The target was a ComF family protein from Leptotrichiaceae, and the binder was a nanobody directed at a site where an exposed β-strand lies beside a helical surface.

Target sequence: MGIFSFLFDKHEYEIGKTKYEQVKKLAHFYSIENVHFSMYYNDYFRDMIYELKYKRKKYVATAIYSIIRSQVEFVVESQKIEYIICVPTSKERIRDRGFDQVELIFEKFNYPFLKIKKIKNTKKMSKLSKSYQKNLNILHSFDVKNLNLSNKTVLIVDDIITTGATVNEIKKCLEKEYKGIKVLFYSIAISRKFIKSLIAKNL

Starting nanobody: QLQLVESGGGLVQAGGSLRLSCTASGSVSAMGWFRQGPGKEREFVALINVGDGSTIYADSVKGRFTISRDNAKNTLYLQMNSLKSEDTAVYYCAALDSGWISLLVWGKGTRVTVSS

In silico complex, binder last:
Amino acid sequence: MGIFSFLFDKHEYEIGKTKYEQVKKLAHFYSIENVHFSMYYNDYFRDMIYELKYKRKKYVATAIYSIIRSQVEFVVESQKIEYIICVPTSKERIRDRGFDQVELIFEKFNYPFLKIKKIKNTKKMSKLSKSYQKNLNILHSFDVKNLNLSNKTVLIVDDIITTGATVNEIKKCLEKEYKGIKVLFYSIAISRKFIKSLIAKNL
Amino acid sequence: QLQLVESGGGLVQAGGSLRLSCTASGSVSAMGWFRQGPGKEREFVALINVGDGSTIYADSVKGRFTISRDNAKNTLYLQMNSLKSEDTAVYYCAALDSGWISLLVWGKGTRVTVSS
């Protein structure tokens, strides 16, 4: 165990501990309007989630769960959330990866969990002008039928929100289908740009 | 820089009662209690929403614990009755502040030990 073991093991231990502890230190709970999140997007979380997504290190989902458990419990209880809806990962990525990383993290919570499907809306696209079609994030929609969510409160969860386009489209689909639904968002990490746009809207 | 100060922890025999307090230094929109038992993760206990006064309890404490708030003192209480050994934990106060972006703030905790 000598001096070499001390120097080398300490260095490797501190690097691994530093990444986990940095994500843990950055993980708080923030709320603005209907948006809830634990941290701003950062390189430590990027590296951590990369290990899960692309190196298939499923134990990372347990580590993330441990970091966010109290924050998620707080939003679910304080907002009286009835159902959690994970932002779906594409079928192609599930085939490549063997799992949905958002589901793997959030299914560790003992809360009611609903699945929705991502769909392509080619019929609506043919009715749009070609200029409008070229600028679209509306090429994808979501099948939210037969969930019985009228007058319910739901939490859409994701690992990272950047522009909010996906969660806003899910919200639109749910509100179109279910009268009186209340839709909230939780993300582990969120872009500063998205949050600044929410603050600017309230000024 | 909301501050939360817990007090009222201690040693109590099974079947006994204890009252925890948490004083907040500033405006809050929600307050609650979480606990962490030996070798366990922190878990939800009870919460009160300041605006409408609604309360929520974990199933494990329903009927035994009562959360309440003194608005004038900005102080949260947890009355714990019929205590069991599984209630042994560090109890943490949590509060959501009232800023532009609200932040959940945690206290340092107060230890409750239920003997026998």

Every structure here was computed, and each change in binding reflects how a structure prediction model rated that variant's interface, with nothing measured. Residues are numbered sequentially along each chain, not by an antibody scheme.

In the starting model, the nanobody's CDR3 loop ran along the target strand from Phe29 to Ile32, with binder Ser102 and Leu104 making main-chain hydrogen bonds to target Ser31 and Phe29, respectively. Binder Trp100 reached a helix near the target's C terminus, while the framework residues Phe34, Phe44, Leu47 and Trp106 covered the helix carrying target Ser70, Glu73, Phe74, Glu77 and Ser78.

## Round 1: Isoleucine at 103

With isoleucine in place of Leu103, in CDR3, the nanobody ranked far lower than the starting design. The leucine had rested against target Tyr30. The variant could not be placed reliably on the target, so there were no new contacts to explain why so modest a change cost so much.

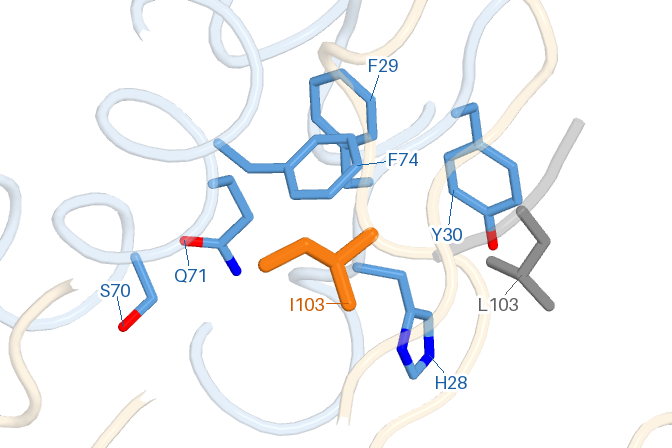
Isoleucine in place of Leu103, overlaid on the earlier pose, with the old side chain in gray, the new one in orange and target residues including His28, Phe29 and Tyr30 in blue. In every panel, a dashed line is a polar contact in that particular model; the text counts only contacts that most of the models share.

## Round 2: Phenylalanine at 104

Phenylalanine in place of Leu104 made a much poorer predicted binder than the starting design. The leucine had done two jobs, bonding to target Phe29 through its backbone and fitting its side chain against target Phe29 and Phe74. No dependable pose emerged for the variant, perhaps because a third ring fitted badly beside those two.

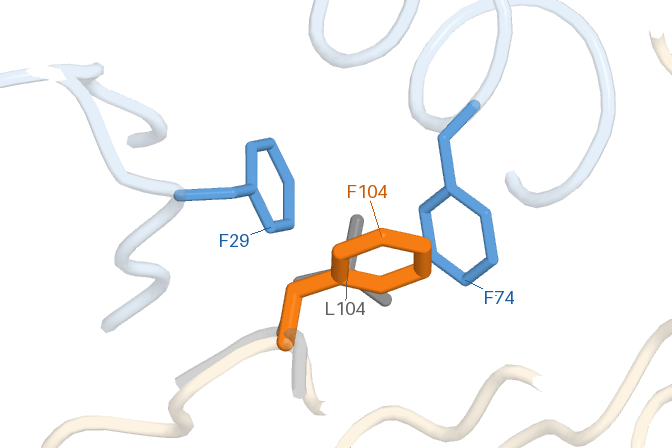
Phenylalanine in place of Leu104, with target Phe29 and Phe74.

## Round 3: Tyrosine at 103

Tyrosine in place of Leu103 was predicted to bind more weakly than the starting design. The ring kept the contact with target Tyr30 and also reached His28. Elsewhere, binder Glu41 gained a salt bridge to target Arg69, and binder Ser102 settled against target Ser31. These apparent gains did not account for the decline.

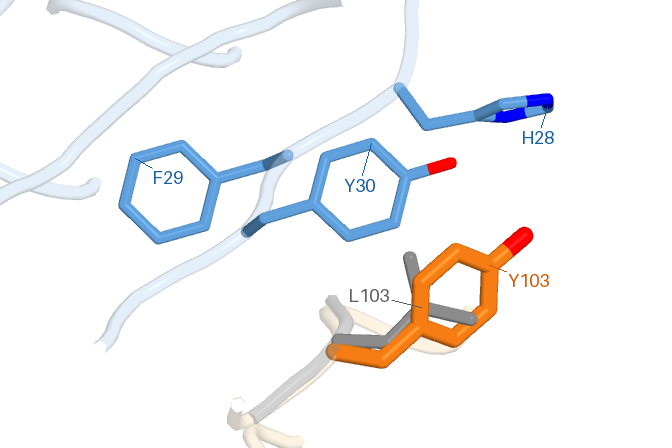
Tyrosine in place of Leu103, beside target His28, Phe29 and Tyr30.

## Round 4: Proline at 103

Proline in place of Leu103 was predicted to destabilize the starting complex severely. Where the leucine had lain against target Tyr30, the variant gave no trustworthy arrangement to inspect. Proline lacks an amide hydrogen and restricts the backbone, so it plausibly disturbed a segment in which both neighbours paired with the target strand.

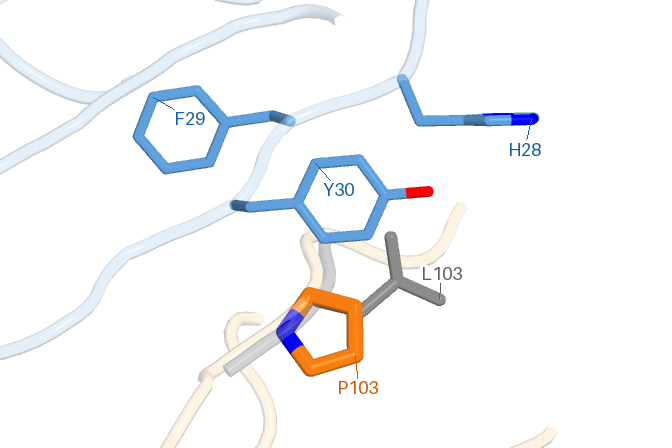
Proline in place of Leu103, with target His28, Phe29 and Tyr30.

## Round 5: Phenylalanine at 96

Phenylalanine in place of Leu96, near the start of CDR3, was expected to reduce affinity sharply. Leu96 had shared target Phe29 and Phe74 with binder Leu104, forming a small hydrophobic cluster. The variant's binding mode was uncertain, so crowding of that cluster was only an inference. The starting design remained the current lead.

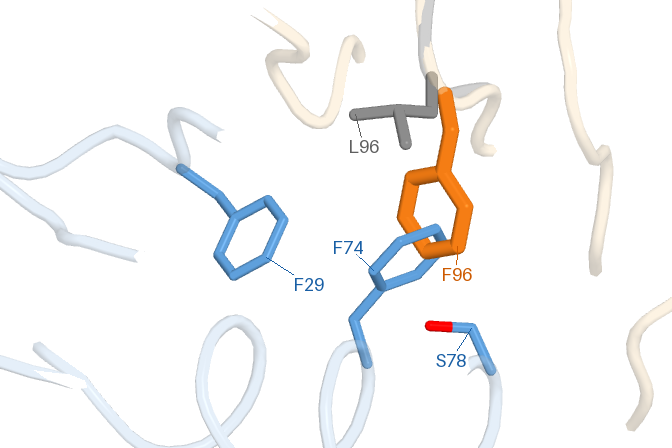
Phenylalanine in place of Leu96, overlaid on the earlier pose near target Phe29, Phe74 and Ser78.

## Round 6: Methionine at 100

Methionine in place of Trp100, in CDR3, ranked higher than the starting design. The tryptophan had touched Ile199 and Asn202 on the target's C-terminal helix, whereas methionine touched only Ile199. A slimmer, flexible side chain may have been easier to accommodate there, although the contacts alone did not show why it helped. The mutation was carried forward in the current lead.

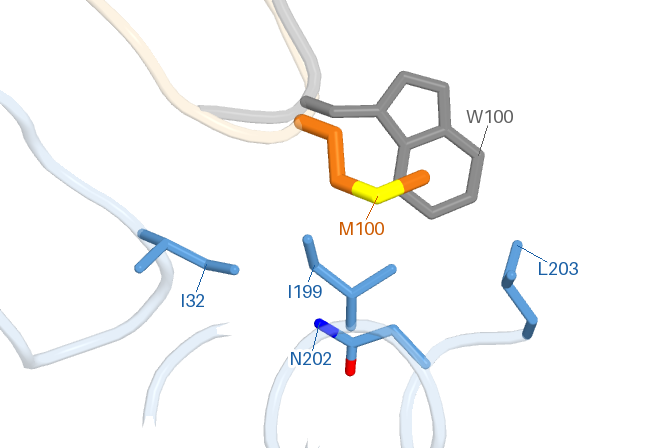
Methionine in place of Trp100, with target Ile32, Ile199, Asn202 and Leu203.

## Round 7: Arginine at 52

Arginine in place of Asp52, in CDR2, gave a poorer predicted binder than the current lead. Neither residue made a consistent contact with the target. Binder Phe44 gained packing against target Glu73, but binder Ser54 lost the hydrogen bond it made to target Lys80 in the lead. Reversing a negative charge near that lysine may have made the loop a less welcoming partner for it.

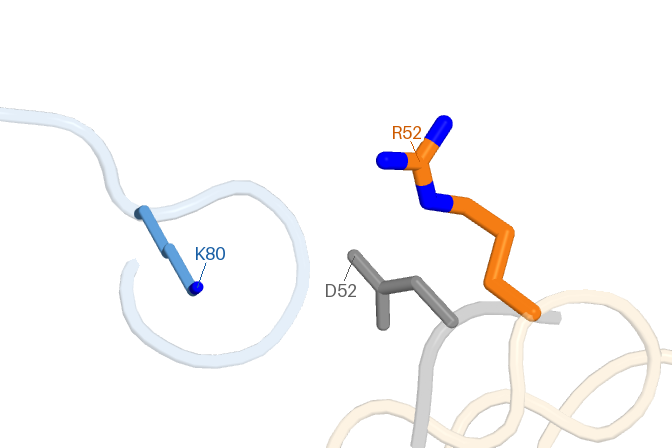
Arginine in place of Asp52, shown with target Lys80.

## Round 8: Isoleucine at 103, with Met100

Isoleucine in place of Leu103, now alongside Met100, ranked about level with the current lead and was not kept. In this background the leucine touched target His28 and Tyr30, and isoleucine retained only Tyr30. The contrast with round 1 suggested that tolerance for a β-branched residue here depended on the rest of the loop, though the contacts did not reveal how.

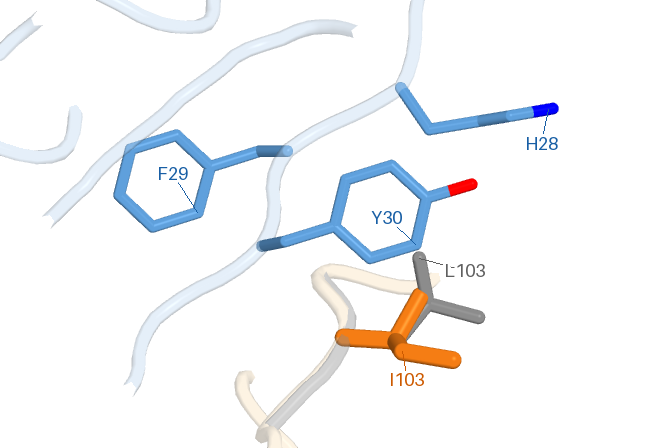
Isoleucine in place of Leu103, next to target His28, Phe29 and Tyr30.

## Round 9: Tyrosine at 56

Tyrosine in place of Ile56, at the end of CDR2, was expected to reduce affinity relative to the current lead. Both side chains lay against target Lys80, so the larger ring found no new partner, and the hydrogen bond from binder Ser54 to that lysine disappeared. The added bulk may have shifted the lysine away from the serine.

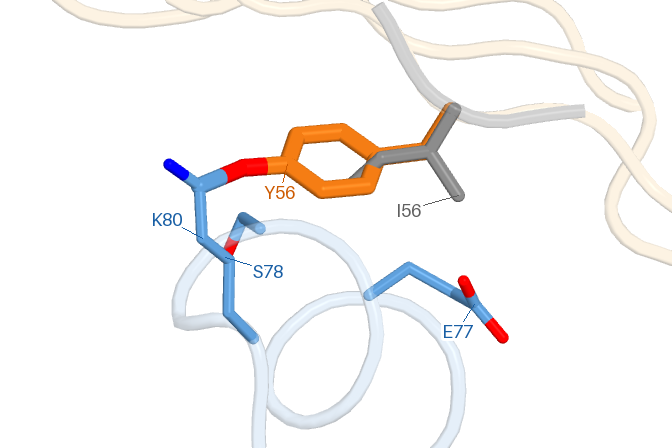
Tyrosine in place of Ile56, with target Glu77, Ser78 and Lys80.

## Round 10: Isoleucine at 104

With isoleucine in place of Leu104, the nanobody was predicted to bind far more weakly than the current lead. The leucine's backbone bond to target Phe29 and its packing against Phe29 and Phe74 gave way to a poorly defined complex. Because the two side chains are isomers, the result suggested that this position was sensitive to shape as well as hydrophobicity.

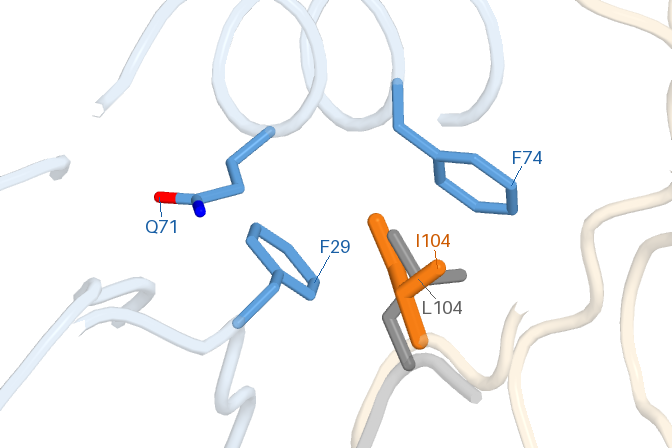
Isoleucine in place of Leu104, near target Phe29, Gln71 and Phe74.

## Round 11: Threonine at 56

Threonine in place of Ile56 was predicted to bind much more tightly than the current lead. Threonine preserved the packing against target Lys80 and added a hydrogen bond to target Glu77. Binder Phe44 also gained packing against target Glu73, while binder Glu41 lost its contact with target Arg69.

Threonine is β-branched like isoleucine, but smaller and equipped with a hydroxyl, which probably suited this charged patch better than a purely hydrocarbon side chain. Tyrosine had offered a hydroxyl too, so its placement close to the backbone seemed to matter. Thr56 joined Met100 in the current lead.

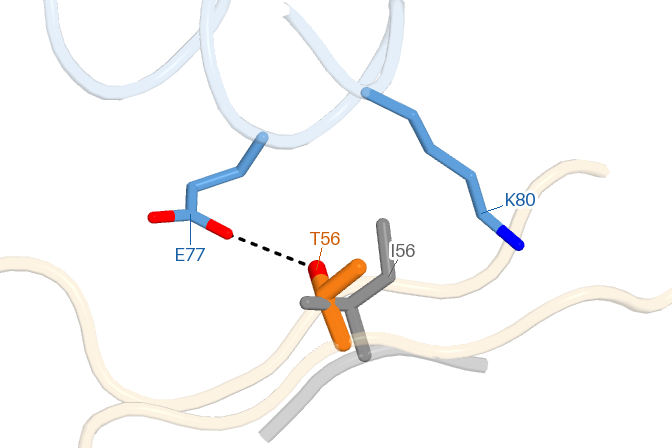
Threonine in place of Ile56, with target Glu77 and Lys80.

## Round 12: Phenylalanine at 104, with Thr56 and Met100

Phenylalanine in place of Leu104 ranked far lower than the current lead. This time there was a pose to examine, and it retained the backbone bond to target Phe29 and the packing against Phe29 and Phe74. Binder Ala30 gained contact with target Phe74, but binder Thr56 traded its hydrogen bond to target Glu77 for simple packing. The larger ring may have altered how the nanobody sat on the helix, although that lost bond could not explain round 2, which preceded Thr56.

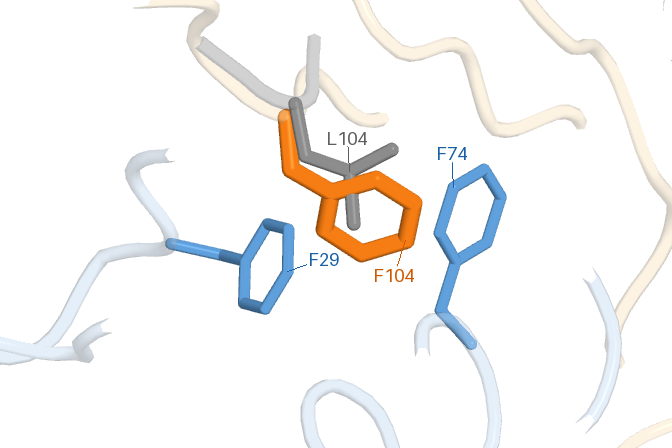
Phenylalanine in place of Leu104, beside target Phe29 and Phe74.

## Round 13: Proline at 100

Proline in place of Met100 left predicted binding essentially unchanged. The methionine's contact with target Ile199 was lost, and proline only grazed target Ser31 and Ile32. That contact therefore looked dispensable, and the gain in round 6 may have owed more to removing tryptophan than to adding methionine. The current lead kept Met100.

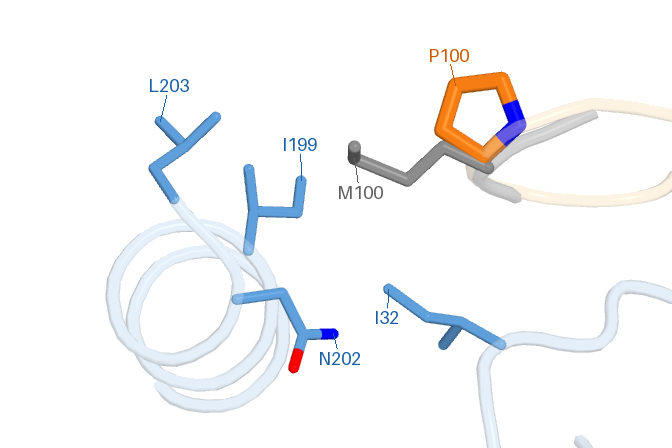
Proline in place of Met100, with target Ile32, Ile199, Asn202 and Leu203.

## Round 14: Methionine at 30

Methionine in place of the binder's Ala30, in CDR1, was neither a better nor a poorer predicted binder than the current lead. Alanine had scarcely reached target Phe74, while methionine lay against both Phe74 and Ser78. Binder Leu47 gained contact with target Glu77, and the backbone of binder Thr55 bonded to target Lys80. However, the hydrogen bonds from binder Asn49 to target Ser78 and from binder Ser54 to target Lys80 were lost. Gains and losses may have cancelled, and the alanine stayed.

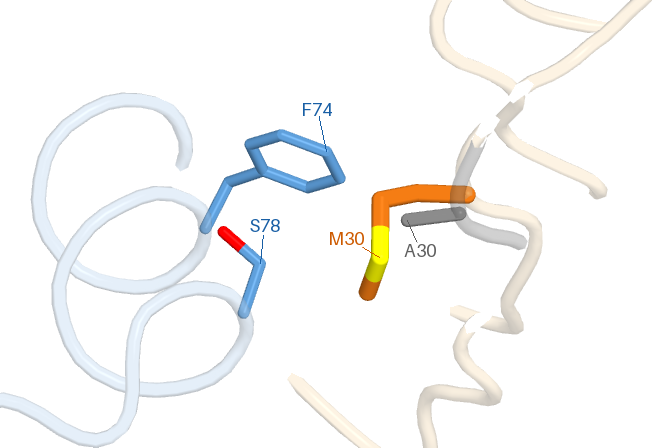
Methionine in place of binder Ala30, near target Phe74 and Ser78.

## Round 15: Valine at 101

Valine in place of Ile101, in CDR3, was expected to leave affinity about where it was. Although shorter by one carbon, valine reached the same hydrophobic patch of target Tyr30, Ile32 and Ile199, bridging the strand and the C-terminal helix. The extra carbon apparently mattered little, and the current lead was unchanged.

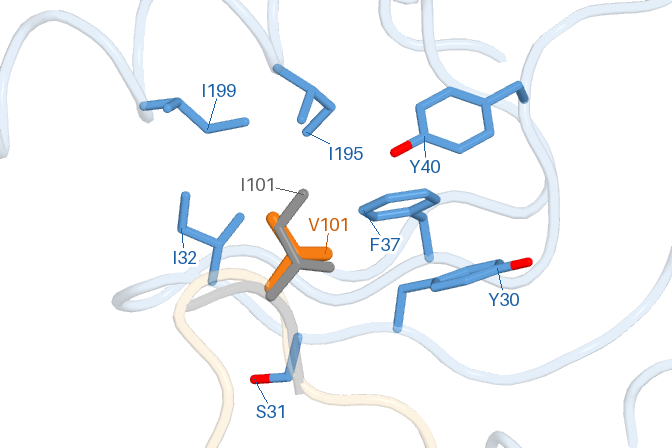
Valine in place of Ile101, among target residues including Tyr30, Ile32, Ile195 and Ile199.

## Round 16: Proline at 103, with Thr56 and Met100

Proline in place of Leu103 was predicted to destabilize the complex greatly compared with the current lead. Like leucine, it touched target Tyr30, and binder Leu96 gained a contact with target Ser31, so the contacts offered no explanation. As in round 4, strain in the strand-pairing backbone was a plausible cause.

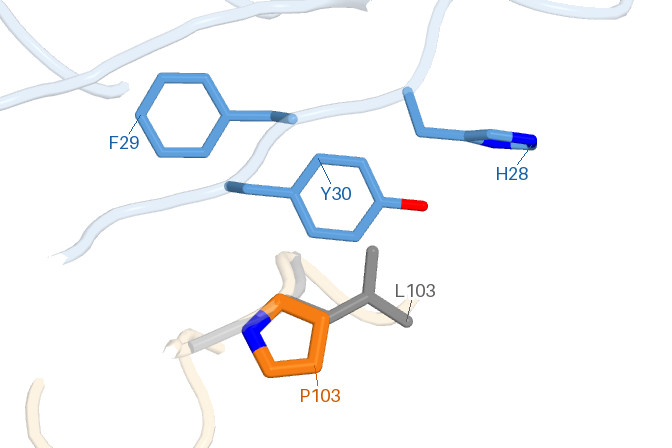
Proline in place of Leu103, alongside target His28, Phe29 and Tyr30.

## Round 17: Phenylalanine at 49

Phenylalanine in place of Asn49, at the start of CDR2, made a far poorer predicted binder than the current lead. Asparagine had hydrogen-bonded to the backbone of target Ser78, near the end of its helix. The ring merely leaned on that serine, while binder Glu41 regained contact with target Arg69. Covering a polar backbone group while removing its bonding partner was probably costly, and the mutation was dropped.

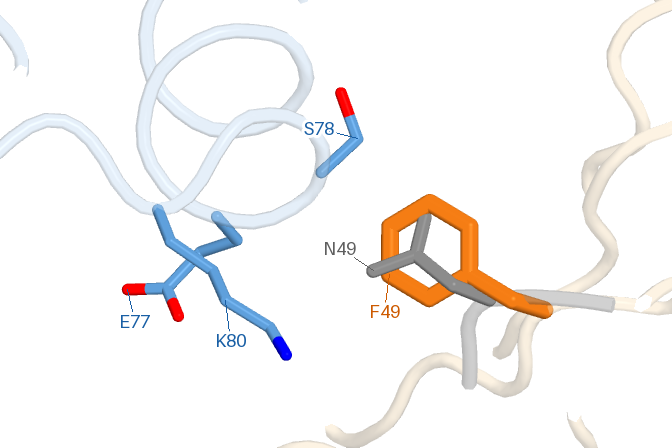
Phenylalanine in place of Asn49, with target Glu77, Ser78 and Lys80.

## The final design

The best design was the lead from round 11, carrying threonine in place of Ile56 and methionine in place of Trp100. It ranked far higher than the starting nanobody, and its interface was predicted with confidence.

Final nanobody: QLQLVESGGGLVQAGGSLRLSCTASGSVSAMGWFRQGPGKEREFVALINVGDGSTTYADSVKGRFTISRDNAKNTLYLQMNSLKSEDTAVYYCAALDSGMISLLVWGKGTRVTVSS

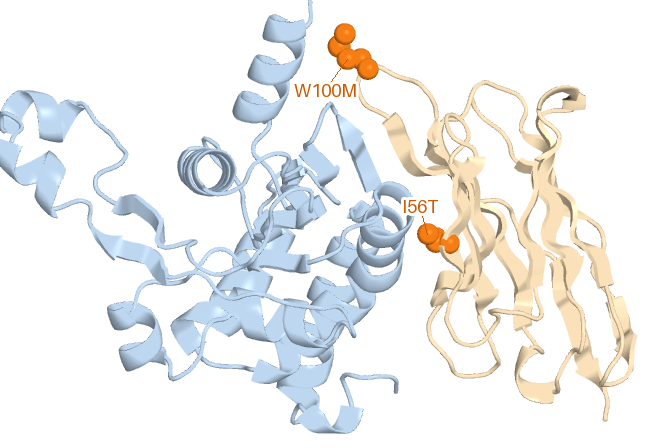
The whole final complex, with the target in pale blue, the nanobody in pale orange and the side chains of its Thr56 and Met100 as orange spheres.

## What this target wants from a binder

The predictions favored a CDR3 that paired with the target strand through the backbones of binder Ser102 and Leu104, with leucines at 96 and 104 fitted against target Phe29 and Phe74. Leucine was the most dependable residue at binder position 103, against target Tyr30, and either isoleucine or valine served at 101. At 100, methionine was preferred to tryptophan, and proline did about as well as methionine. Binder Phe34, Phe44, Leu47 and Trp106 covered the adjoining helix, though they were never varied.

Around target Glu77, Ser78 and Lys80, the predictions favored small polar side chains able to form hydrogen bonds, above all binder Thr56, together with Asn49 and probably Ser54. They disfavored the aromatic replacements tried at binder positions 49, 56, 96, 103 and 104, as well as isoleucine at 104, proline at 103 and arginine at 52.